# Design review: a nanobody against a bacterial carbonic anhydrase

The target was a bacterial carbonic anhydrase.

Target sequence: MSHICQALVFRCIDFRLRPGERSDLLAGVGYPGDSYDLVSLAGSAKDILSDQPGEVAMIKKQISISLRLHQIKEVIILLHDNCGAYAIADAEAERQKQVADLAKIKEIINQEFPSLGVKSFIIQGTATGNLSLVPIS

Starting nanobody, numbered sequentially along the chain: QWQLVESGGGLVQAGGSLRLSCTASGFTFKPYGMGWYRQTAGNEREWVAFIKDDDGISYADSVKGRFTISRDNAKNTVYLQMNSLKPEDTAVYYCAAGVDTKDVIKLYWGQGTPVTVSS

Computed backbone of the complex, before any changes:
Amino acid sequence: MSHICQALVFRCIDFRLRPGERSDLLAGVGYPGDSYDLVSLAGSAKDILSDQPGEVAMIKKQISISLRLHQIKEVIILLHDNCGAYAIADAEAERQKQVADLAKIKEIINQEFPSLGVKSFIIQGTATGNLSLVPIS
Amino acid sequence: QWQLVESGGGLVQAGGSLRLSCTASGFTFKPYGMGWYRQTAGNEREWVAFIKDDDGISYADSVKGRFTISRDNAKNTVYLQMNSLKPEDTAVYYCAAGVDTKDVIKLYWGQGTPVTVSS
């Protein structure tokens, strides 16, 4: 019998995000516990926007693997505030860049994997450990 | 604001069944989904089952094939049908709902309903 889950989640490697696992951060958007595949990379799925073809291919490969093996229906992209992979000191500038990047990531995934939905969130509270999700359209 | 009220807990013999209900009220937004957690004394809450607003369903491995989650949107109610109950299913069962409040996603909790499975 095949193993099926509904989503693949991309999240940053930042260790300060670990309290979100204890608080079951994704439960509020329908993905509690271990109900999803997880790819943890610096900058989450940001490298799908890279000018290095190998970095782009690696992100797309993870999506195709989860789709083939686990029949996922959607991809969840989590960015977070105070992110070293963005290296932008001004929080509003970081947020604006992240929102713009999420729109581009969604467009690429929709074009390459038209059967998949895409949902995007920014985790806030990284510096304090009081994590919450901000929905991004 | 948001209020979740669980019902249906109680005492049951091993091999028996119970049906839990959770009714949500005070909504200004539809939840992303609703589901069930359980907790034994001295342990963290453990996810059991979840149903999303698009009817996507997930179960913890420990309950797959025995528990069924369902929803009645007209009543803002989710149900957990628990069959083939084992003593290890003994816990307080909590309803949870994930809600987009426009600024952030919040997870709301009920007060819990106790379930005891005797051998």

Every structure and binding effect described here was predicted by computation, not measured.

## Trial 1: D100R

The first replacement, D100R, reversed a charge in CDR3, where Asp100 had only grazed the target's Pro135. Predicted binding was unchanged, and the starting design remained the template, the best design so far. Arg100 rested against Pro135, while the binder's Ile105 lost its packing with target Leu133. Charge seemed to matter little at position 100.

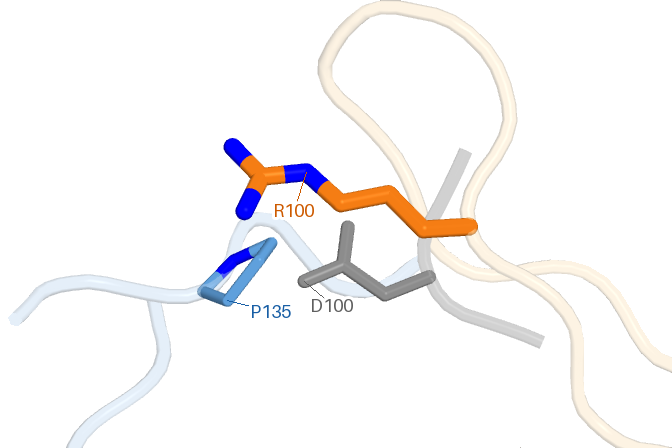
D100R beside target Pro135, with the old side chain in gray, the new one in orange and the target in blue. Dashes in these pictures mark polar contacts in a single prediction; the discussion ignores those that don't recur across predictions.

## Trial 2: K52R

In CDR2, Lys52 lay against target Gly30 and Tyr31, hydrogen-bonded to Tyr31 and formed a salt bridge with Glu74. With K52R, the design ranked higher and became the template. Arg52 lacked the salt bridge in this model but kept the other contacts and reached target Gln6. Its broader guanidinium group probably covered this loop surface better.

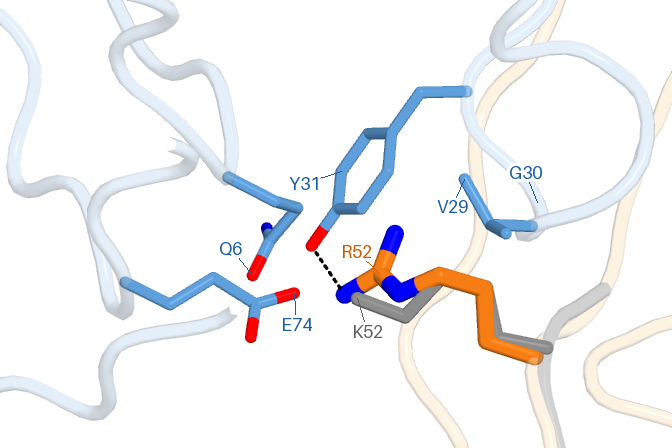
K52R with target Gln6, Gly30, Tyr31 and Glu74.

## Trial 3: S58N and D100E

S58N and D100E changed two marginal contacts: Ser58 in CDR2 brushed target Ser35, as Asp100 did target Pro135. Predicted binding improved, and both replacements were carried forward. Asn58 hydrogen-bonded to the backbone of target Gly30 and leaned on Ser35, while Glu100 met Pro135. Extra reach may have helped at either position, but their contributions were not separated.

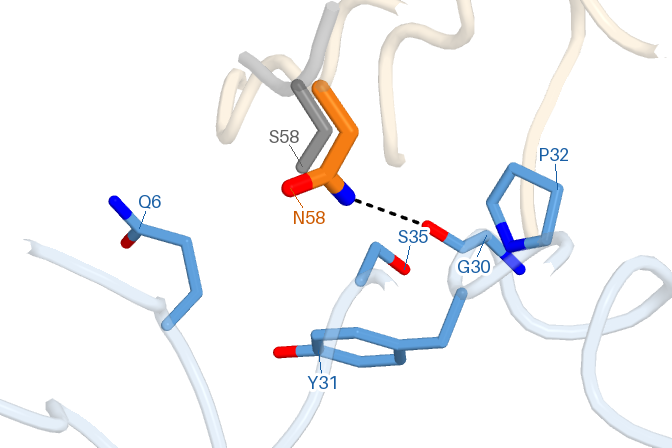
S58N with target Gln6, Gly30 and Ser35.

## Trial 4: Y32V and I105D

This trial combined Y32V in CDR1 with I105D in CDR3. Tyr32 touched target Val29. Ile105 sat against target Gly28, Val29, Phe121 and Pro135, and shared a backbone hydrogen bond with Leu133. The pair ranked far lower and was dropped. No reliable bound arrangement emerged. Placing a carboxylate in a largely nonpolar patch was a likely cause, although losing the tyrosine ring could have contributed.

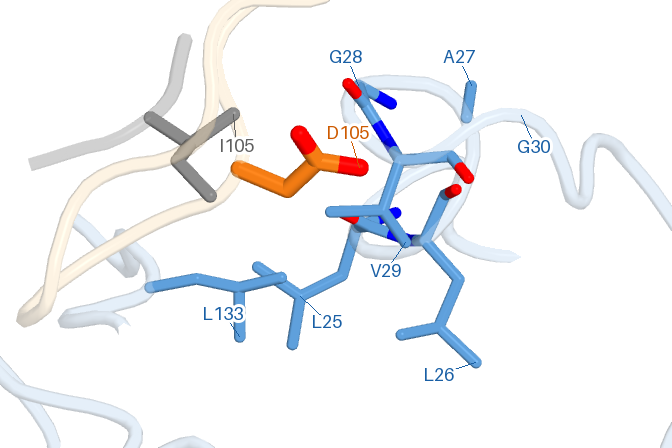
I105D overlaid on the template's pose, near target Gly28, Val29 and Leu133.

## Trial 5: E100F and I105Y

E100F and I105Y put aromatic rings in place of Glu100, which touched target Pro135, and Ile105, which occupied the nonpolar patch. Predicted binding was sharply reduced, so the template stood. The binder could not be placed with confidence. Tyrosine may have been too bulky for the isoleucine's site, though Phe100 could not be excluded as a cause.

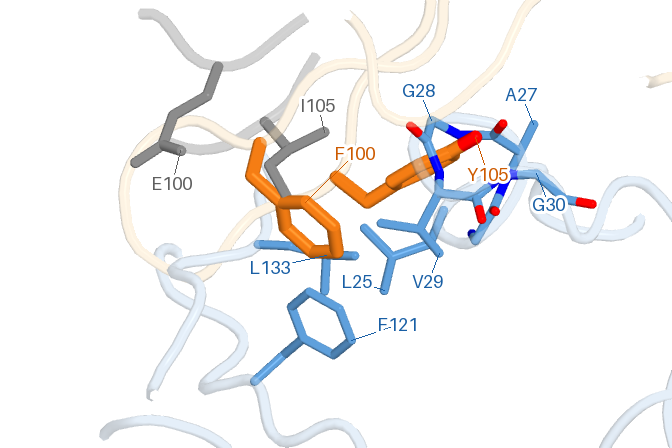
I105Y and E100F overlaid on the template's pose, near target Val29, Phe121 and Leu133.

## Trial 6: I105R

I105R alone replaced the isoleucine lying between target Val29 and Phe121. It was predicted to be severely damaging and was not kept. Again the complex had no dependable model. This result isolated position 105 and suggested that the patch could not accommodate a long, charged side chain.

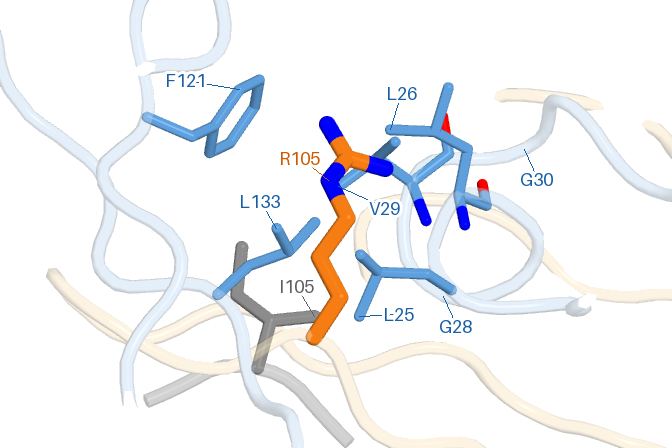
I105R overlaid on the template's pose, near target Gly28, Val29 and Phe121.

## Trial 7: G33A

G33A added a methyl group in CDR1, where Gly33 made only faint contact with target Gly28. The replacement was predicted to be advantageous and entered the template. Ala33 nestled against target Val29, and the binder's Phe50 regained a contact with target Gly30 that had lapsed in trial 3. The methyl probably filled a small gap beside the loop.

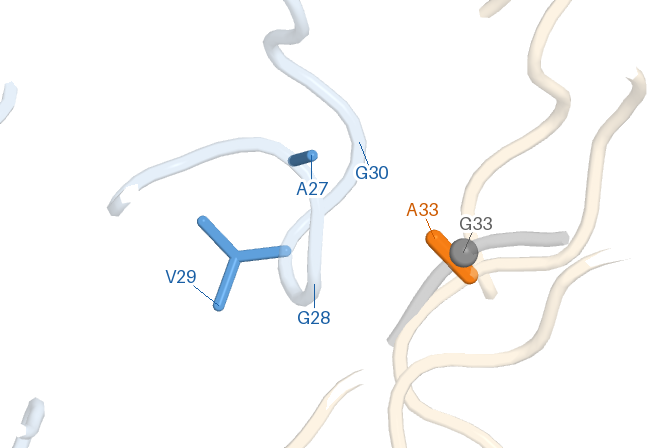
G33A beside target Ala27, Gly28, Val29 and Gly30.

## Trial 8: N58T

Asn58, which bonded to the backbone of target Gly30 and touched Ser35, was shortened by N58T. The design ranked about level with the template, which kept asparagine. Thr58 only skimmed the target, but the binder's Arg52 gained a hydrogen bond to the Gly30 backbone, possibly compensating for the lost one.

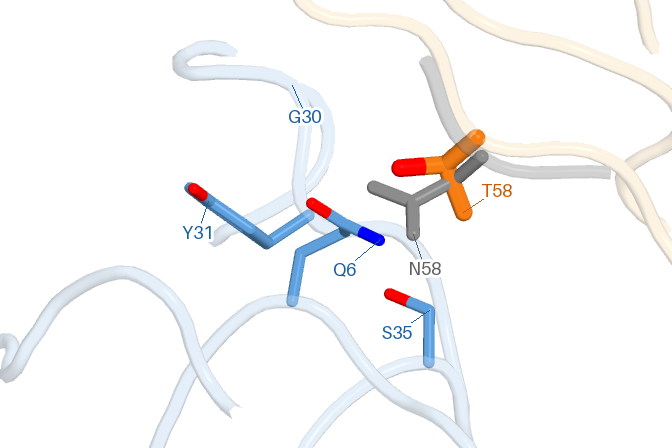
N58T with target Gln6, Gly30, Tyr31 and Ser35.

## Trial 9: Y32P

Y32P introduced proline into CDR1, where Tyr32 now contacted both Val29 and Pro135 of the target. It was predicted to be tolerated, and the template stayed the same. Pro32 kept only the Val29 contact. Elsewhere, several contacts disappeared, while the binder's Trp47 and Lys106 gained hydrogen bonds to target Asp34 and Asn130, respectively. The aromatic ring appeared dispensable, perhaps because these changes balanced.

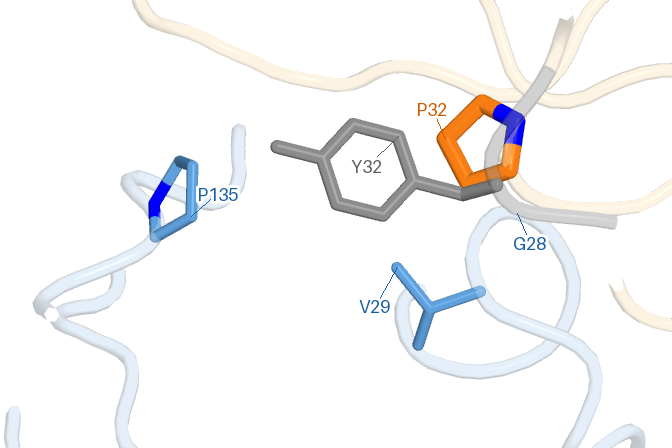
Y32P with target Gly28, Val29 and Pro135.

## Trial 10: G98S

G98S gave a small polar side chain to Gly98, a CDR3 residue just within reach of target Gly28. The variant ranked lower and was set aside. Ser98 pressed against Gly28 and hydrogen-bonded to its backbone. However, target Val29 lost contact with the binder's Ala33 and Ile105, and target Gly30 with Phe50. The added side chain may have nudged the loop away from these partners.

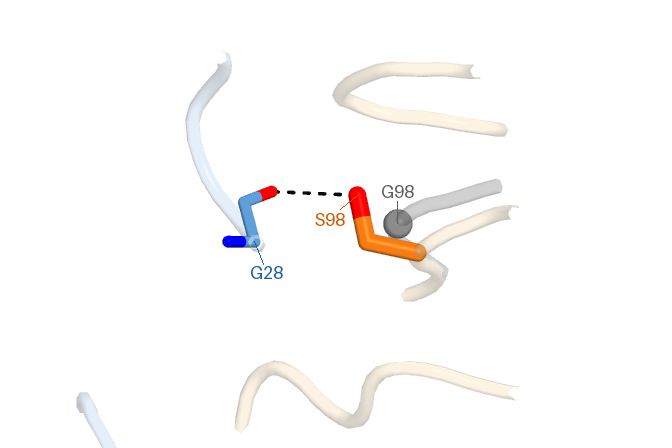
G98S beside target Gly28.

## Trial 11: F50V

Phe50 in CDR2 covered target Gly30 and Pro32, and F50V exchanged its ring for a small branched group. Predicted binding held steady, and the template retained phenylalanine. Val50 reached both residues, suggesting that a smaller hydrophobe sufficed. The binder's Tyr37 lost its hydrogen bond to target Asp24, and Arg52 again took over from Asn58 in bonding to the Gly30 backbone.

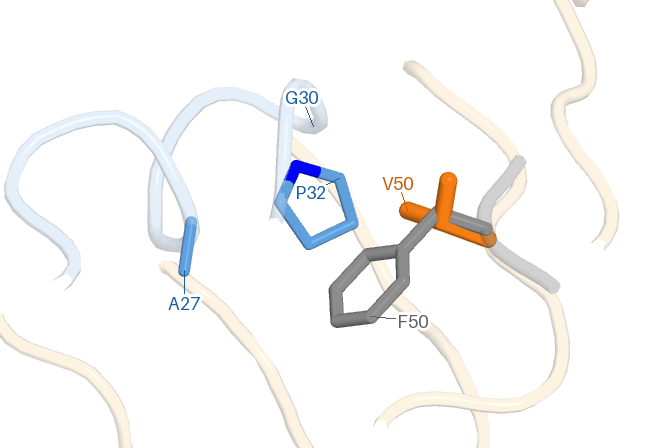
F50V with target Ala27, Gly30 and Pro32.

## Trial 12: E100L and I105L

E100L and I105L placed leucines at Glu100, by now only loosely touching target Pro135, and at Ile105 in the nonpolar patch. The pair was predicted to be tolerated but did not displace the template. Leu100 lay against Pro135. Leu105 kept target Gly28, Val29 and the backbone bond to Leu133, while losing Phe121 and Pro135. Unlike aspartate, tyrosine and arginine, leucine preserved isoleucine's size and aliphatic character, which likely explained the difference.

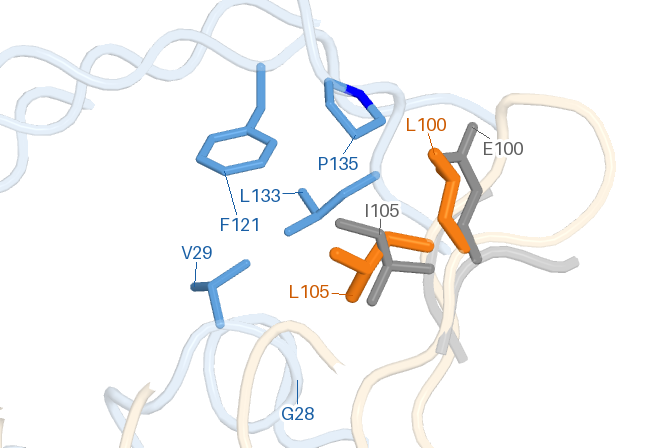
I105L and E100L with target Val29, Phe121, Leu133 and Pro135.

## Trial 13: N58F

N58F substituted an aromatic ring for the amide that met target Gly30 and Ser35. Predicted binding was greatly reduced, and Asn58 stayed. Phe58 touched target Gln6, Tyr31, Pro32 and Ser35, but the hydrogen bond vanished, and the binder's Ala33, Trp47 and Phe50 each lost a contact. Since threonine had managed without that bond, bulk disturbing the neighboring fit was the likelier cause.

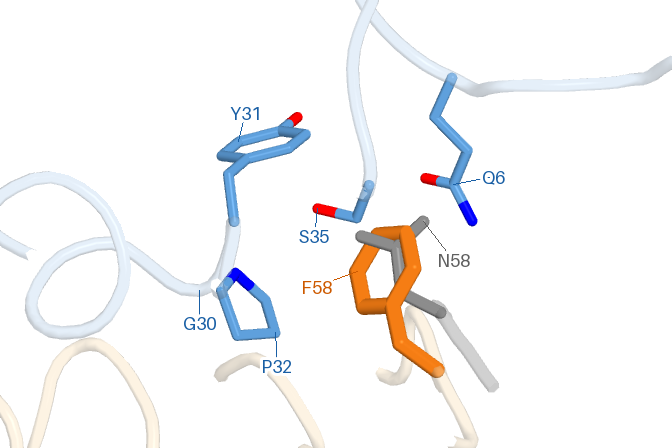
N58F with target Gln6, Tyr31, Pro32 and Ser35.

## Trial 14: D55G and D103G

D55G and D103G removed two carboxylates. Asp55 in CDR2 had no consistent target contact, and Asp103 in CDR3 grazed target Leu133, Val134 and Pro135. This design ranked higher and became the template. The glycines made no new contacts, so the interface did not explain the gain. Lower negative charge or greater backbone freedom at either site might have helped.

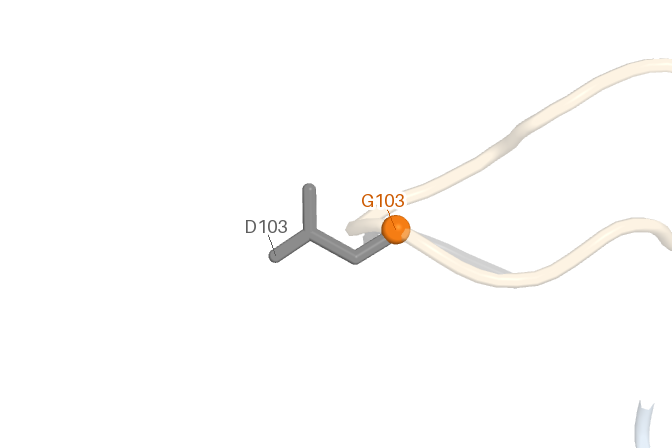
D103G, with no target residue near enough to be drawn.

## Trial 15: G103I and V104Y

G103I and V104Y enlarged adjacent CDR3 residues. Gly103 skimmed the target from Leu133 to Pro135, and Val104 rested on Ser132 in the same target strand. The pair ranked far below the template and was discarded. Ile103 remained peripheral, while Tyr104 hydrogen-bonded to target Gln124 and contacted Ser132 and Val134. The binder's Tyr32 lost target Pro135, and Arg52 lost the salt bridge to target Glu74 that it had by then formed. Added bulk at either position may have shifted the binder.

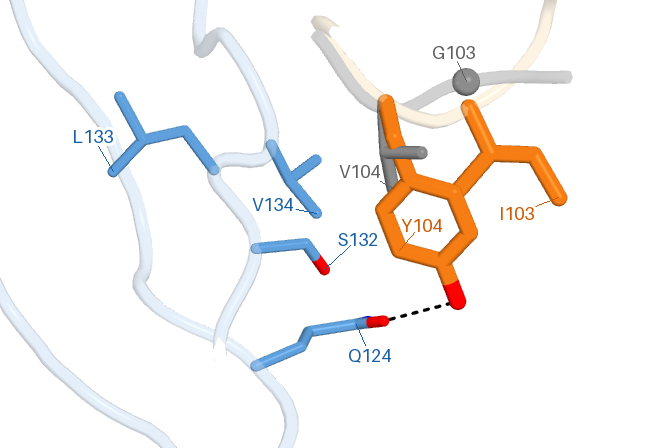
V104Y and G103I with target Gln124, Ser132, Leu133 and Val134.

## Trial 16: A33H

A33H put an imidazole ring where the methyl of Ala33 met target Val29. The replacement was predicted to be highly damaging, and alanine was retained. His33 touched target Val29 and Gly30, but the binder's Tyr32 lost both its contacts and Arg52 lost its salt bridge. The space that accepted a methyl was probably too tight for a ring.

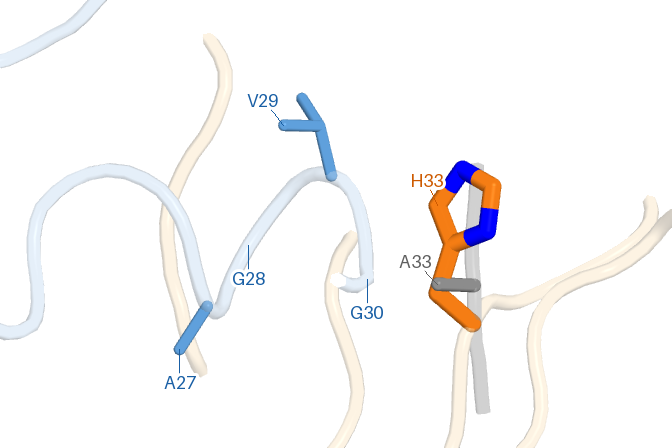
A33H beside target Ala27, Gly28, Val29 and Gly30.

## Trial 17: A33K and N58G

A33K lengthened the residue facing target Val29, while N58G removed the side chain contacting target Gly30 and Ser35. The design ranked much lower, and neither replacement was kept. Lys33 lay against Gly30 instead of Val29, and Gly58 had no lasting contact, although the binder's Ile57 gained a backbone hydrogen bond with target Gln6. Crowding at position 33 would agree with the histidine result, but the glycine may have shared the blame.

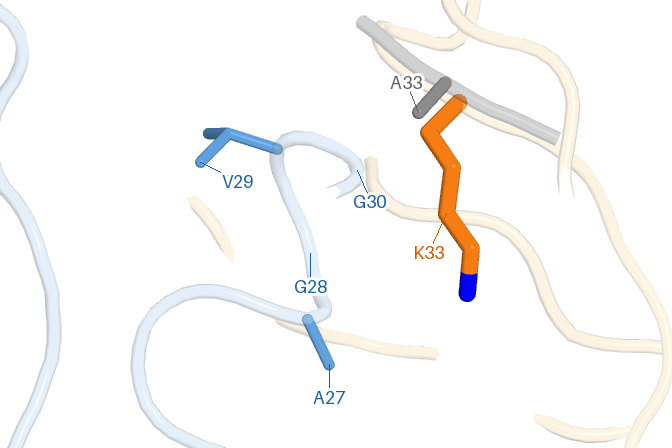
A33K beside target Ala27, Gly28, Val29 and Gly30.

## The final design

The best design was the template from trial 14, carrying G33A, K52R, D55G, S58N, D100E and D103G. It ranked far higher than the starting nanobody, and its interface was predicted with confidence.

Final sequence: QWQLVESGGGLVQAGGSLRLSCTASGFTFKPYAMGWYRQTAGNEREWVAFIRDDGGINYADSVKGRFTISRDNAKNTVYLQMNSLKPEDTAVYYCAAGVETKGVIKLYWGQGTPVTVSS

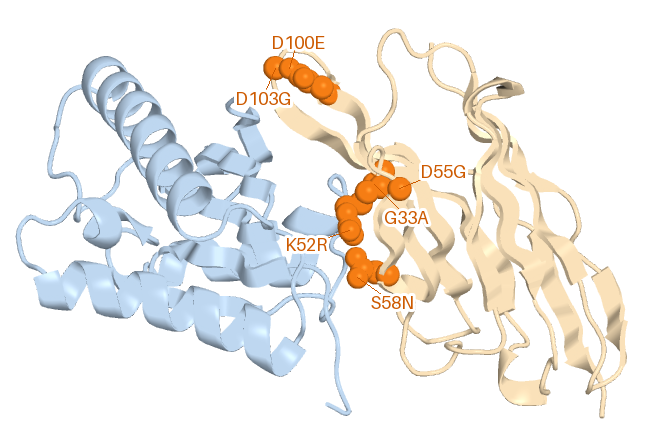
The final complex, with the target in pale blue, the binder in pale orange and side chains that differ from the start as orange spheres.

## What this target wants from a binder

The predictions favored a close fit to the target loop from Gly28 to Ser35, together with a backbone hydrogen bond to the strand at Leu133. Binder position 105 linked these regions and called for a medium aliphatic residue, isoleucine or leucine. Along the loop, the preferred binder residues were alanine at 33, arginine at 52, glycine at 98 and a compact polar residue, asparagine or threonine, at 58. Either phenylalanine or valine served at 50. The binder's Tyr37, Trp47 and Leu107 also contacted the target but were never varied.

Binder positions 32 and 100 accepted quite different side chains, and glycines at 55 and 103 were favored as a pair. The predictions argued against bulk at 33 and 58, against enlarging 103 and 104 together, and against arginine at 105. Aspartate and tyrosine at 105 were also suspect, though tried only in pairs. New hydrogen bonds or wider local contact often failed to improve predicted binding when existing packing on the target loop was lost.